# Side-chain replacements in a minibinder against an SRCR domain-containing protein

The target, from an SRCR domain-containing protein of Clupeocephala: MLFKVHFSFITPNKMFLFLPFCCKSDIRLVNGTGDCNGKVEIYQDGQWGTVCDDGWDINDAEVVCRQMGCGRAVSIHSSAHFGQGTGPILLDNVHCVGSERSITECRHNGFGRTNCHHGEDAGVTCSYGMWQSSQHHS

The starting binder, 81 residues long: LPFFKSEAELLRQIRRYFLEKAMRKARRDARRSGDSSASSSAAVLAAAEAALRTPHMRRRMRQAAERPDMFAALQQEQQQQ

Structure prediction before any mutation:
């Protein structure tokens, strides 16, 4: 799209500067088969941290998938399905309604307030992430 | 119910899954508080059962019942721990 090495696009709209900011935000999906499935991590206070699967449900995943620009939530994952993180566990008992623009706007216990371990890291599969696994052999 | 013998069995397994998670959480919460009375098996079970009656947990159990395929995957993920 416009964006590859696109500073070659040199448009007066300067898409970086207009930033309808959903990209390189404070959220990412890691250890998935692409950008739209994986362990949920948020950036807070200078660190990437994880989300505990306590309270994790499809409404929370819907917010994550929308925040990532990855379509609709297809599935949630628990028990560090996408591997264990190593940073702080930043969110626990996330209770999204499903319409929020960012997972940090949902109710939760407060950043870093958790009794979880990284064996409980939450993940999602978004609709745009269902086909990227076809890239690996077997 | 392609993943389960009956609706009753599905609902029984859903309750078991969430009760076990709530009990693990209740044990962790009791340890962090330092309250030894909260660590007893009876207190843990009571706290977990109370958690299952909350609107949030009822929503999670309903979602699992509506999506047995997703719930079966969650069970498998838990067993890998």
């Amino acid at each position: 799209m416009l964006f590859k090495v696109h500073f070659s696009f040199i448009t007066p709209n300067k898409m970086f500067l207009f930033l309808p900011f959903c990209c390189k935000s404070d959220i990412r999906l890691v250890n998935g088969t692409g950008d739209c499935n994986g362990k949920v991590e948020i950036y807070q206070d200078g660190q990437w941290g994880t989300v505990c699967d306590d309270g994790w449900d499809i409404n929370d995943a819907e917010v994550v998938c929308r925040q990532m620009g990855c379509g609709r939530a297809v599935s949630i994952h628990s028990s560090a399905h996408f591997g264990q993180g190593t940073g702080p566990i930043l969110l626990d008992n996330v209770h999204c309604v499903g319409s929020e623009r960012s997972i940090t706007e949902c109710r939760h216990n407060g950043f870093g307030r958790t009794n979880c371990h990284h064996g409980e890291d939450a993940g999602v599969t978004c609709s745009y992430g269902m086909w990227q696994s076809s890239q690996h052999h077997s | 119910l392609p993943f389960f013998k009956s609706e009753a069995e599905l609902l029984r397994q859903i309750r078991r899954y969430f009760l076990e998670k709530a009990m693990r959480k209740a044990r962790r919460d009791a340890r962090r508080s330092g309250d030894s009375s909260a660590s007893s098996s009876a207190a843990v079970l009571a706290a977990a059962e109370a958690a299952l009656r909350t609107p949030h947990m009822r929503r999670r159990m309903r979602q699992a019942a509506e999506r047995p395929d997703m719930f079966a995957a969650l069970q498998q993920e838990q067993q890998q721990q």

The site consists mostly of target loops. It includes acidic residues (Asp53, Asp54, Asp57, Glu120), hydrophobic ones (Ile58, Ile76) and polar ones such as His77, Ser78, Ser79, His95 and Asn115. The binder meets them mainly with helices 1, 3 and 4. However plausible, all structures and binding effects here are computed rather than measured.

Each mutant is compared with the parent sequence, meaning the best design up to that point. Its replacements are carried forward only where stated.

## Arg60Gly + Gln63Phe

In binder helix 3, Arg60 rests against target Gly55 and hydrogen-bonds to the Trp56 backbone. Gln63 lies against target Asp57 and Ile58 and hydrogen-bonds to Asn59. Suppose Arg60Gly + Gln63Phe is present. Does this make a poorer binder?

Prediction: Yes, a far poorer one. The mutant cannot be placed reliably on the target. Glycine may loosen the helix, and phenylalanine cannot make glutamine's hydrogen bond, but either replacement could be responsible.

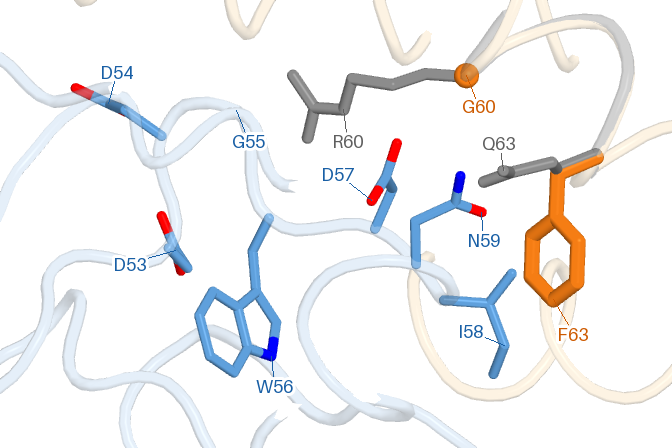
Arg60Gly + Gln63Phe laid onto the parent's pose near target Asp53 to Asn59, with old side chains gray, new ones orange and target residues blue. Here and below, any dashes link polar atoms that lie close in one sampled model; the text goes by what most predictions agree on, which may be fewer bonds.

## Arg28Ser

Arg28, in binder helix 1, forms salt bridges with target Asp54 and Glu120. It also leans on target Asn115, hydrogen-bonding to its backbone and side chain. Does Arg28Ser strengthen or weaken the complex?

Prediction: It weakens it greatly, and no dependable binding arrangement emerges. Serine is short and neutral, so it probably can neither reach the acidic residues nor complement their charge.

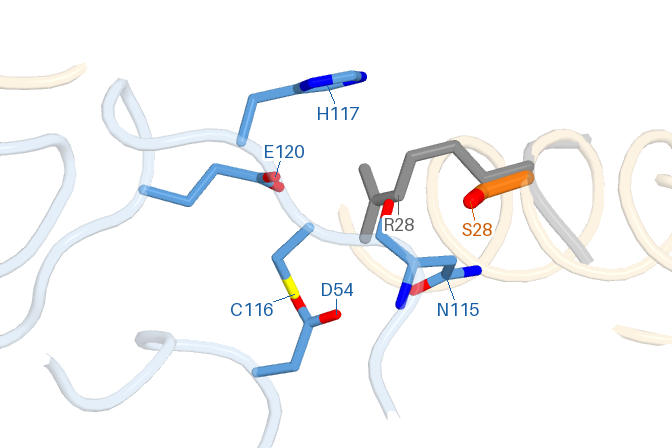
Arg28Ser on the parent's pose, with target Asp54, Asn115 and Glu120.

## Glu49Arg + Arg67Gln

Glu49, in binder helix 2, has no lasting contact with the target. Arg67, in a binder loop, hydrogen-bonds to the backbone of target Val74. What would you expect Glu49Arg + Arg67Gln to do to binding, if anything?

Prediction: Probably weaken it severely. The mutant's position on the target is uncertain. The shorter glutamine may miss Val74, though the charge reversal at position 49 could also disturb the binder.

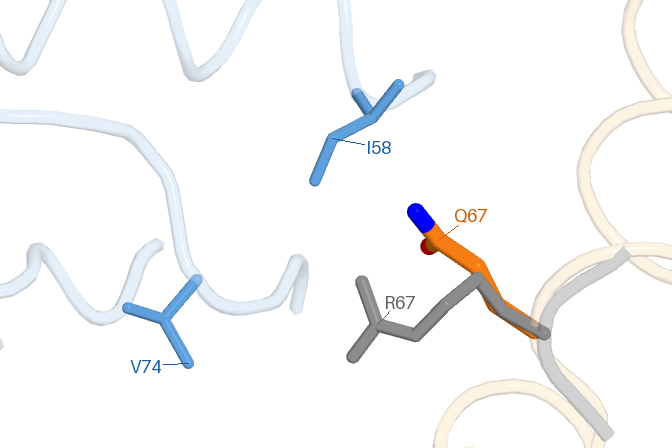
Arg67Gln on the parent's pose, near target Ile58 and Val74.

## Arg28Asn

This replacement puts a small amide where binder Arg28 engages target Asp54, Glu120 and Asn115. Would Arg28Asn count as an affinity-maturing change?

Prediction: No, it sharply erodes the expected affinity, leaving no trustworthy model of the complex. Asparagine, like serine, can hydrogen-bond, which suggests that polarity cannot stand in for arginine's reach and charge.

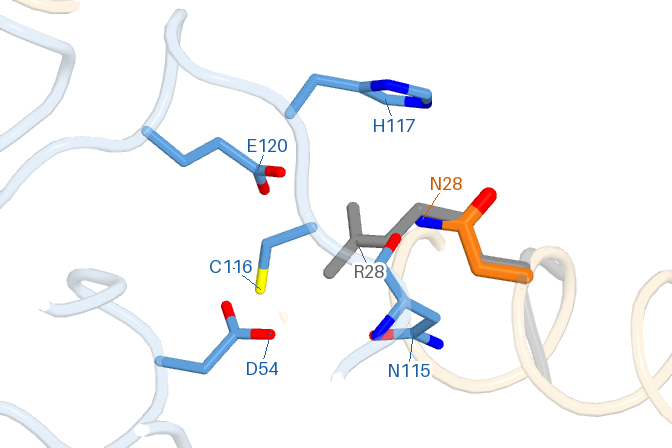
Arg28Asn overlaid on the parent's pose beside target Asp54, Asn115 and Glu120.

## Arg32Ile + Glu77Trp

Arg32, in binder helix 1, hydrogen-bonds to the target's Thr114 backbone and touches Asn115. Glu77, in binder helix 4, hydrogen-bonds to target His77 and Ser78 and sits against His77 and His81. Is Arg32Ile + Glu77Trp a stronger or a weaker candidate for binding?

Prediction: Much weaker, it seems, and its contacts cannot be assigned. Both replacements trade a charged, hydrogen-bonding side chain for a hydrophobic one, which may suit these polar patches badly. Their separate effects are unknown.

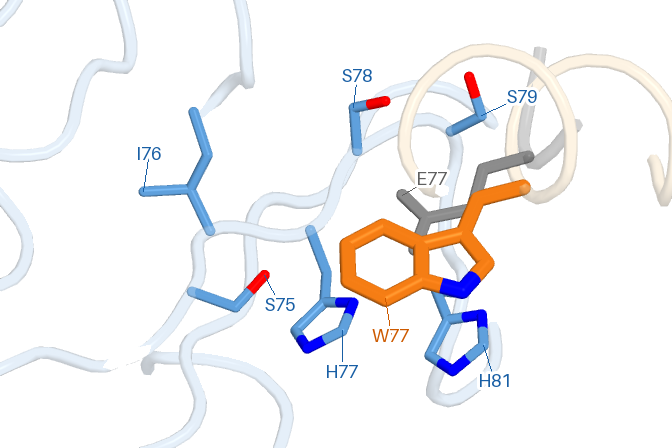
Glu77Trp on the parent's pose, among target His77, Ser78 and His81.

## Met70Leu

Met70, in binder helix 4, makes a hydrophobic contact with target Ile76. Is binding impaired by Met70Leu?

Prediction: Yes, heavily, and the binder no longer has a well-defined placement. Leucine is also hydrophobic, so shape is the likelier cause: its branched end may not fit where a slender, flexible methionine does.

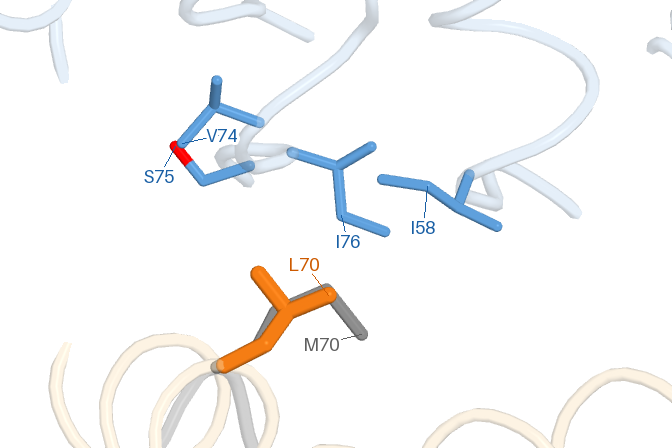
Met70Leu with target Ile58, Val74, Ser75 and Ile76.

## Arg28Lys + Arg59Lys

Binder Arg28 pairs with target Asp54 and Glu120. Arg59, in binder helix 3, forms a salt bridge with target Asp57, touches Asn59 and hydrogen-bonds to the Cys96 backbone. Suppose both arginines become lysine. Is the result a poorer binder?

Prediction: Yes, by a wide margin, with no reliable bound structure. Charge is preserved, so at least one position probably needs arginine's guanidinium group, which can donate hydrogen bonds across a broad, flat edge.

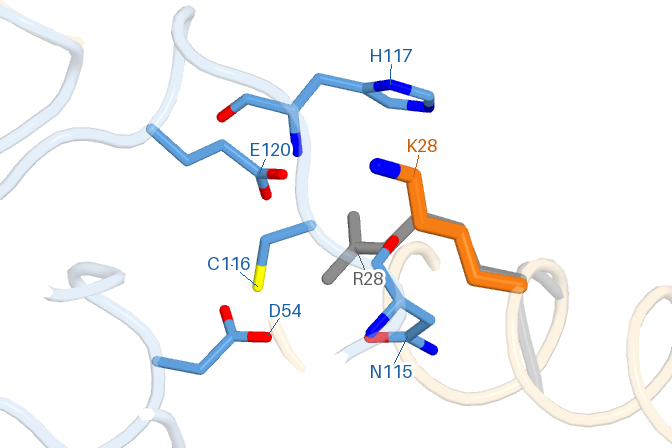
Arg28Lys on the parent's pose, facing target Asp54, Asn115 and Glu120.

## Glu77Gln

Binder Glu77 meets target His77, Ser78 and His81. Glutamine has nearly the same shape but no charge. Does Glu77Gln strengthen or weaken the complex?

Prediction: It weakens it, and the new contacts are uncertain. A carboxylate may be a better partner than an amide for the hydrogen-bond donors of this histidine and serine patch.

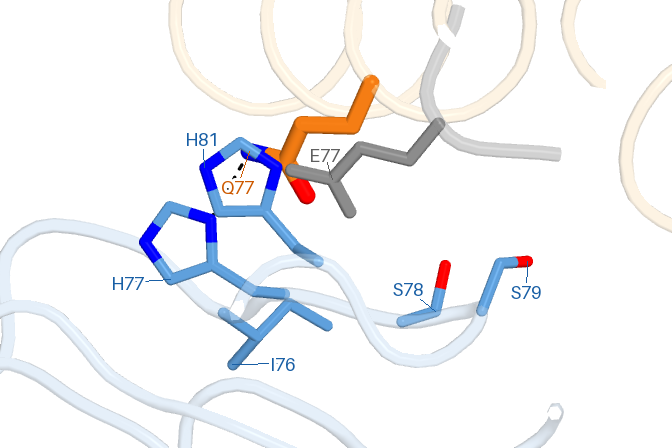
Glu77Gln beside target His77, Ser78 and His81.

## Asp29Phe

Asp29, in binder helix 1, hydrogen-bonds to target Asn115. What effect, if any, would you expect Asp29Phe to have on binding?

Prediction: Probably a large loss of strength. No clear docking arrangement is found. The aromatic ring cannot replace the hydrogen bond and may crowd Asn115, which binder Arg28 also holds.

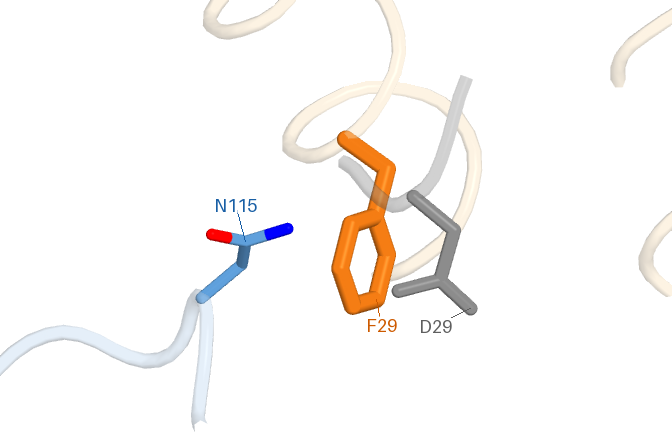
Asp29Phe next to target Asn115.

## Arg32Glu + Glu77Gln

Binder Arg32 contacts target Thr114 and Asn115, while binder Glu77 contacts target His77, Ser78 and His81. Would Arg32Glu + Glu77Gln be considered affinity-maturing?

Prediction: No, computed affinity erodes, and the binding geometry is unresolved. Glu77Gln alone gives a broadly similar loss, which hints that position 32 does not depend on a positive charge.

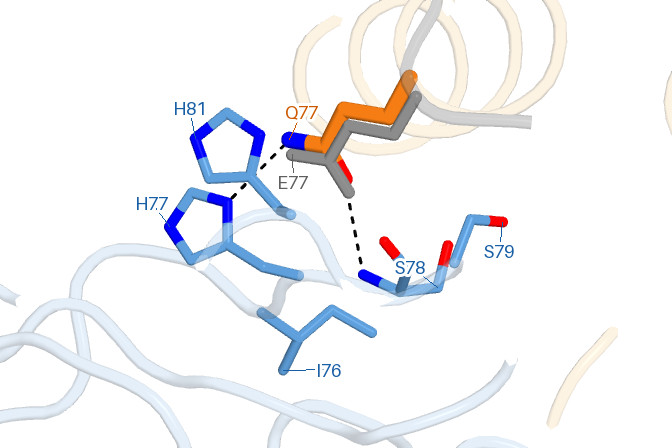
The Glu77Gln replacement of this pair, with target His77, Ser78 and His81.

## Met70Val

Here a shorter hydrophobic residue replaces binder Met70, which lies against target Ile76. Is Met70Val a stronger or a weaker candidate?

Prediction: Far weaker, it seems, with no convincing fit to the target. Valine has less reach and is less suited to a helix. Together with leucine, it suggests that this position prefers a long, unbranched side chain.

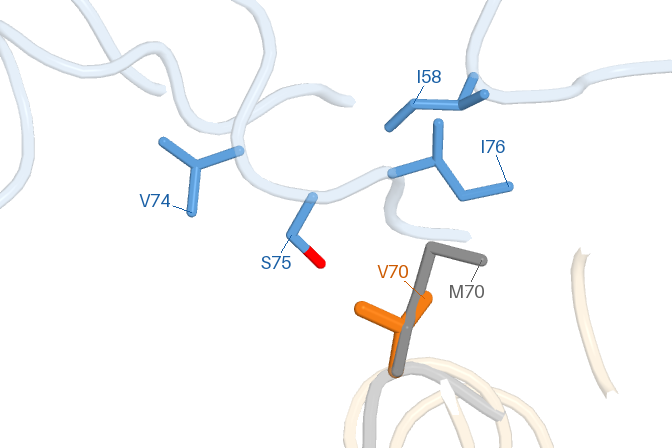
Met70Val on the parent's pose, near target Ile58 and Ile76.

## Arg32Gln

Binder Arg32 reaches the backbone of target Thr114 with a hydrogen bond and rests on Asn115. Is binding impaired by Arg32Gln?

Prediction: Not at all; it is greatly enhanced, and Arg32Gln enters the parent sequence. Gln32 only grazes Thr114 and Asn115, while distant binder Gln81 gains a hydrogen bond to the backbone of target Ser79. These contacts do not readily explain so large a gain. One possibility is that a neutral residue eases repulsion among the many positive charges of helix 1.

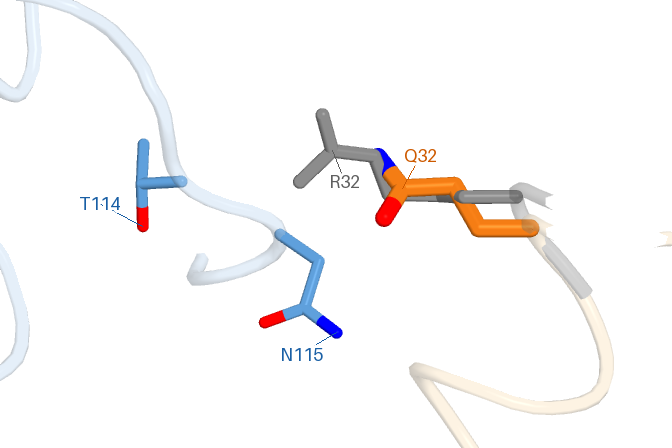
Arg32Gln with target Thr114 and Asn115.

## Gln78Ser

Gln78, in binder helix 4, just brushes target Ser79. Suppose Gln78Ser is added to the parent sequence. Does it become a poorer binder?

Prediction: Yes, a poorer one. Binder Ser78 still only skims Ser79, and binder Tyr17 gains a hydrogen bond to target Ser78. The contacts do not account for the loss, which may reflect serine's lower tendency to form helices.

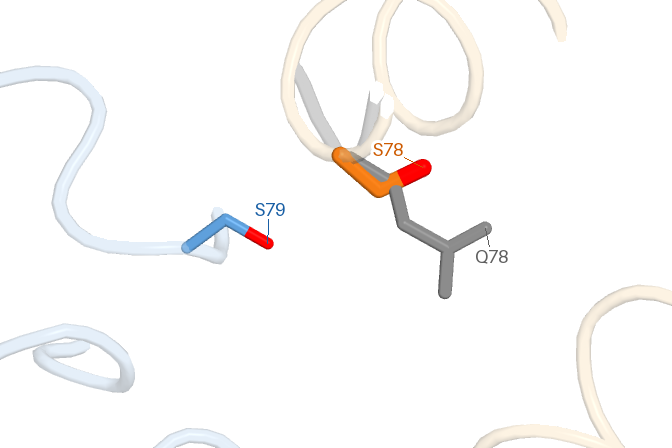
Gln78Ser beside target Ser79.

## His56Phe

His56, in binder helix 3, sits against target Gly55 and His95 and hydrogen-bonds to the Gly55 backbone. Does His56Phe strengthen or weaken the complex?

Prediction: It weakens it drastically, and the mutant cannot be positioned with any certainty. Phenylalanine keeps a flat ring but is larger and lacks histidine's nitrogens, so it likely leaves the target backbone without a polar partner.

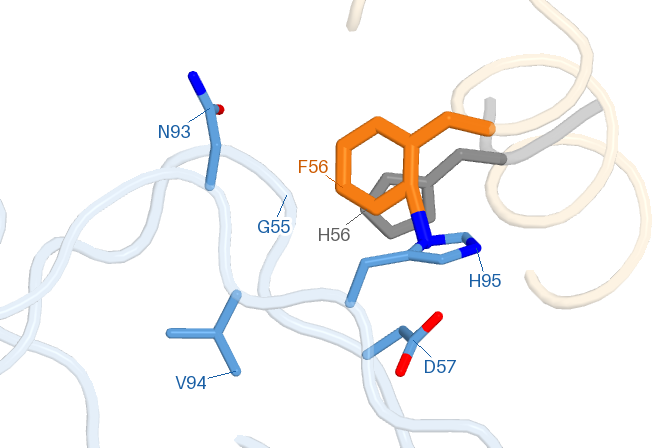
His56Phe near target Gly55, Asp57 and His95.

## Asp69Ala

Asp69 lies next to Met70 in binder helix 4 and makes no persistent contact with the target. What would you expect Asp69Ala to do to binding, if anything?

Prediction: Probably strengthen it, so Asp69Ala joins Arg32Gln in the parent sequence. Ala69 has no lasting target contact either, but binder Arg67 and Met70 now settle against target Ile58. Binder Arg28 loses its hydrogen bond to the target's Asn115 backbone. The benefit appears indirect: alanine favors helices more than aspartate does and may steady this segment beside the target's hydrophobic residues.

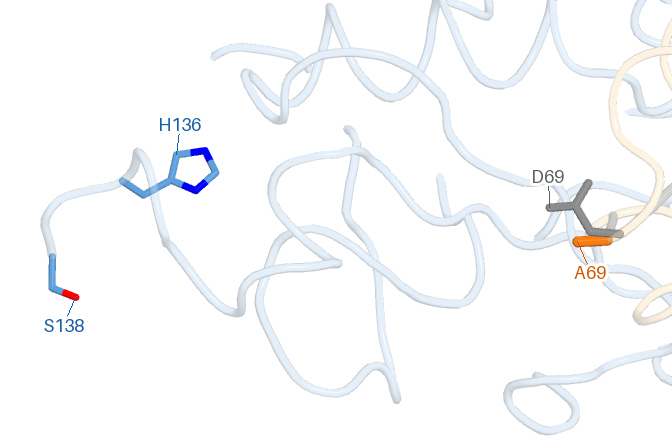
Asp69Ala with target His136 and Ser138.

## Arg60Ser + Ala73Gln

Binder Arg60 now lies against target Gly55 and Asp57 and hydrogen-bonds to the Trp56 backbone. Ala73, in binder helix 4, has no regular target partner. Would Arg60Ser + Ala73Gln be an affinity-maturing change?

Prediction: Yes, modelled affinity improves, and both replacements are kept. Ser60 hydrogen-bonds to target Asp57, and Gln73 lightly touches target His77. A small hydroxyl may suit the Asp57 carboxylate, but neither replacement is tested alone, so neither can take the credit.

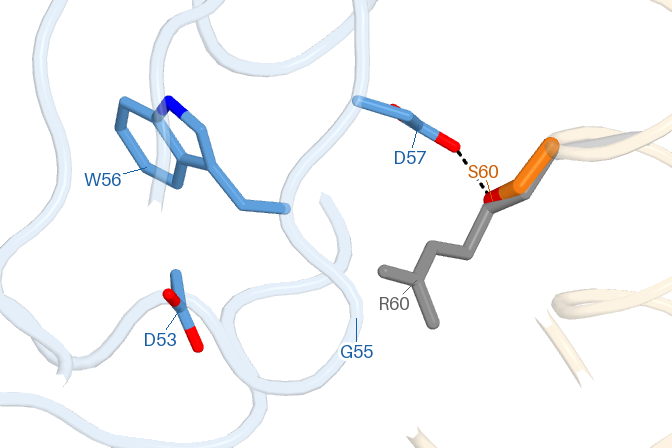
Arg60Ser beside target Gly55, Trp56 and Asp57.

## What this target wants from a binder

The design with the best predicted binding, far ahead of the start, carries Arg32Gln + Arg60Ser + Asp69Ala + Ala73Gln: LPFFKSEAELLRQIRRYFLEKAMRKARRDARQSGDSSASSSAAVLAAAEAALRTPHMRRSMRQAAERPAMFAQLQQEQQQQ

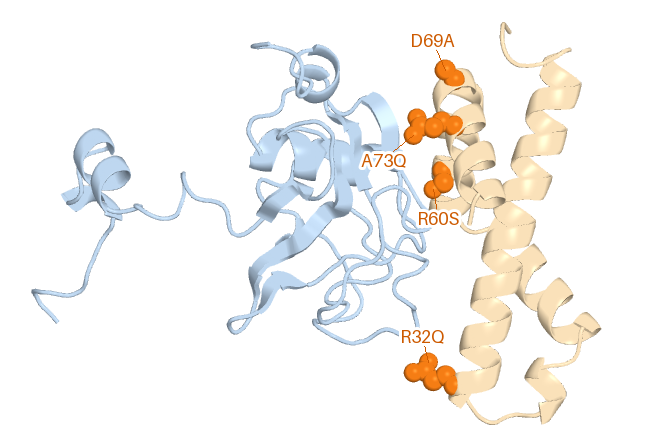
The whole final complex, with the target pale blue, the binder pale orange and side chains that differ from the start as orange spheres.

Opposite the target's acidic residues, the predictions favor arginine: binder Arg28 for Asp54 and Glu120 and, less certainly, Arg59 for Asp57. Against target Ile58 and Ile76, they favor the unbranched binder Met70. The polar patches call for hydrogen-bonding side chains, with binder Asp29 and a neutral Gln32 at target Asn115, binder His56 beside target His95, and binder Glu77 at target His77 and Ser78.

Binder Ser60 and Gln63 serve the target stretch from Asp57 to Asn59, although these positions are varied only in pairs of replacements. Binder Arg67, also varied only in a pair, rests on target Ile58. Binder Lys21, Leu74 and Gln81 complete the interface but are untested. At its margins, the predictions favor the helix-friendly Ala69 and Gln78.

They argue against short neutral residues at binder position 28, branched ones at 70, phenylalanine at 29 or 56, removing the charge at 77, and lysine at both 28 and 59. At several of these positions, similar charge or hydrophobicity appears insufficient without the matching shape.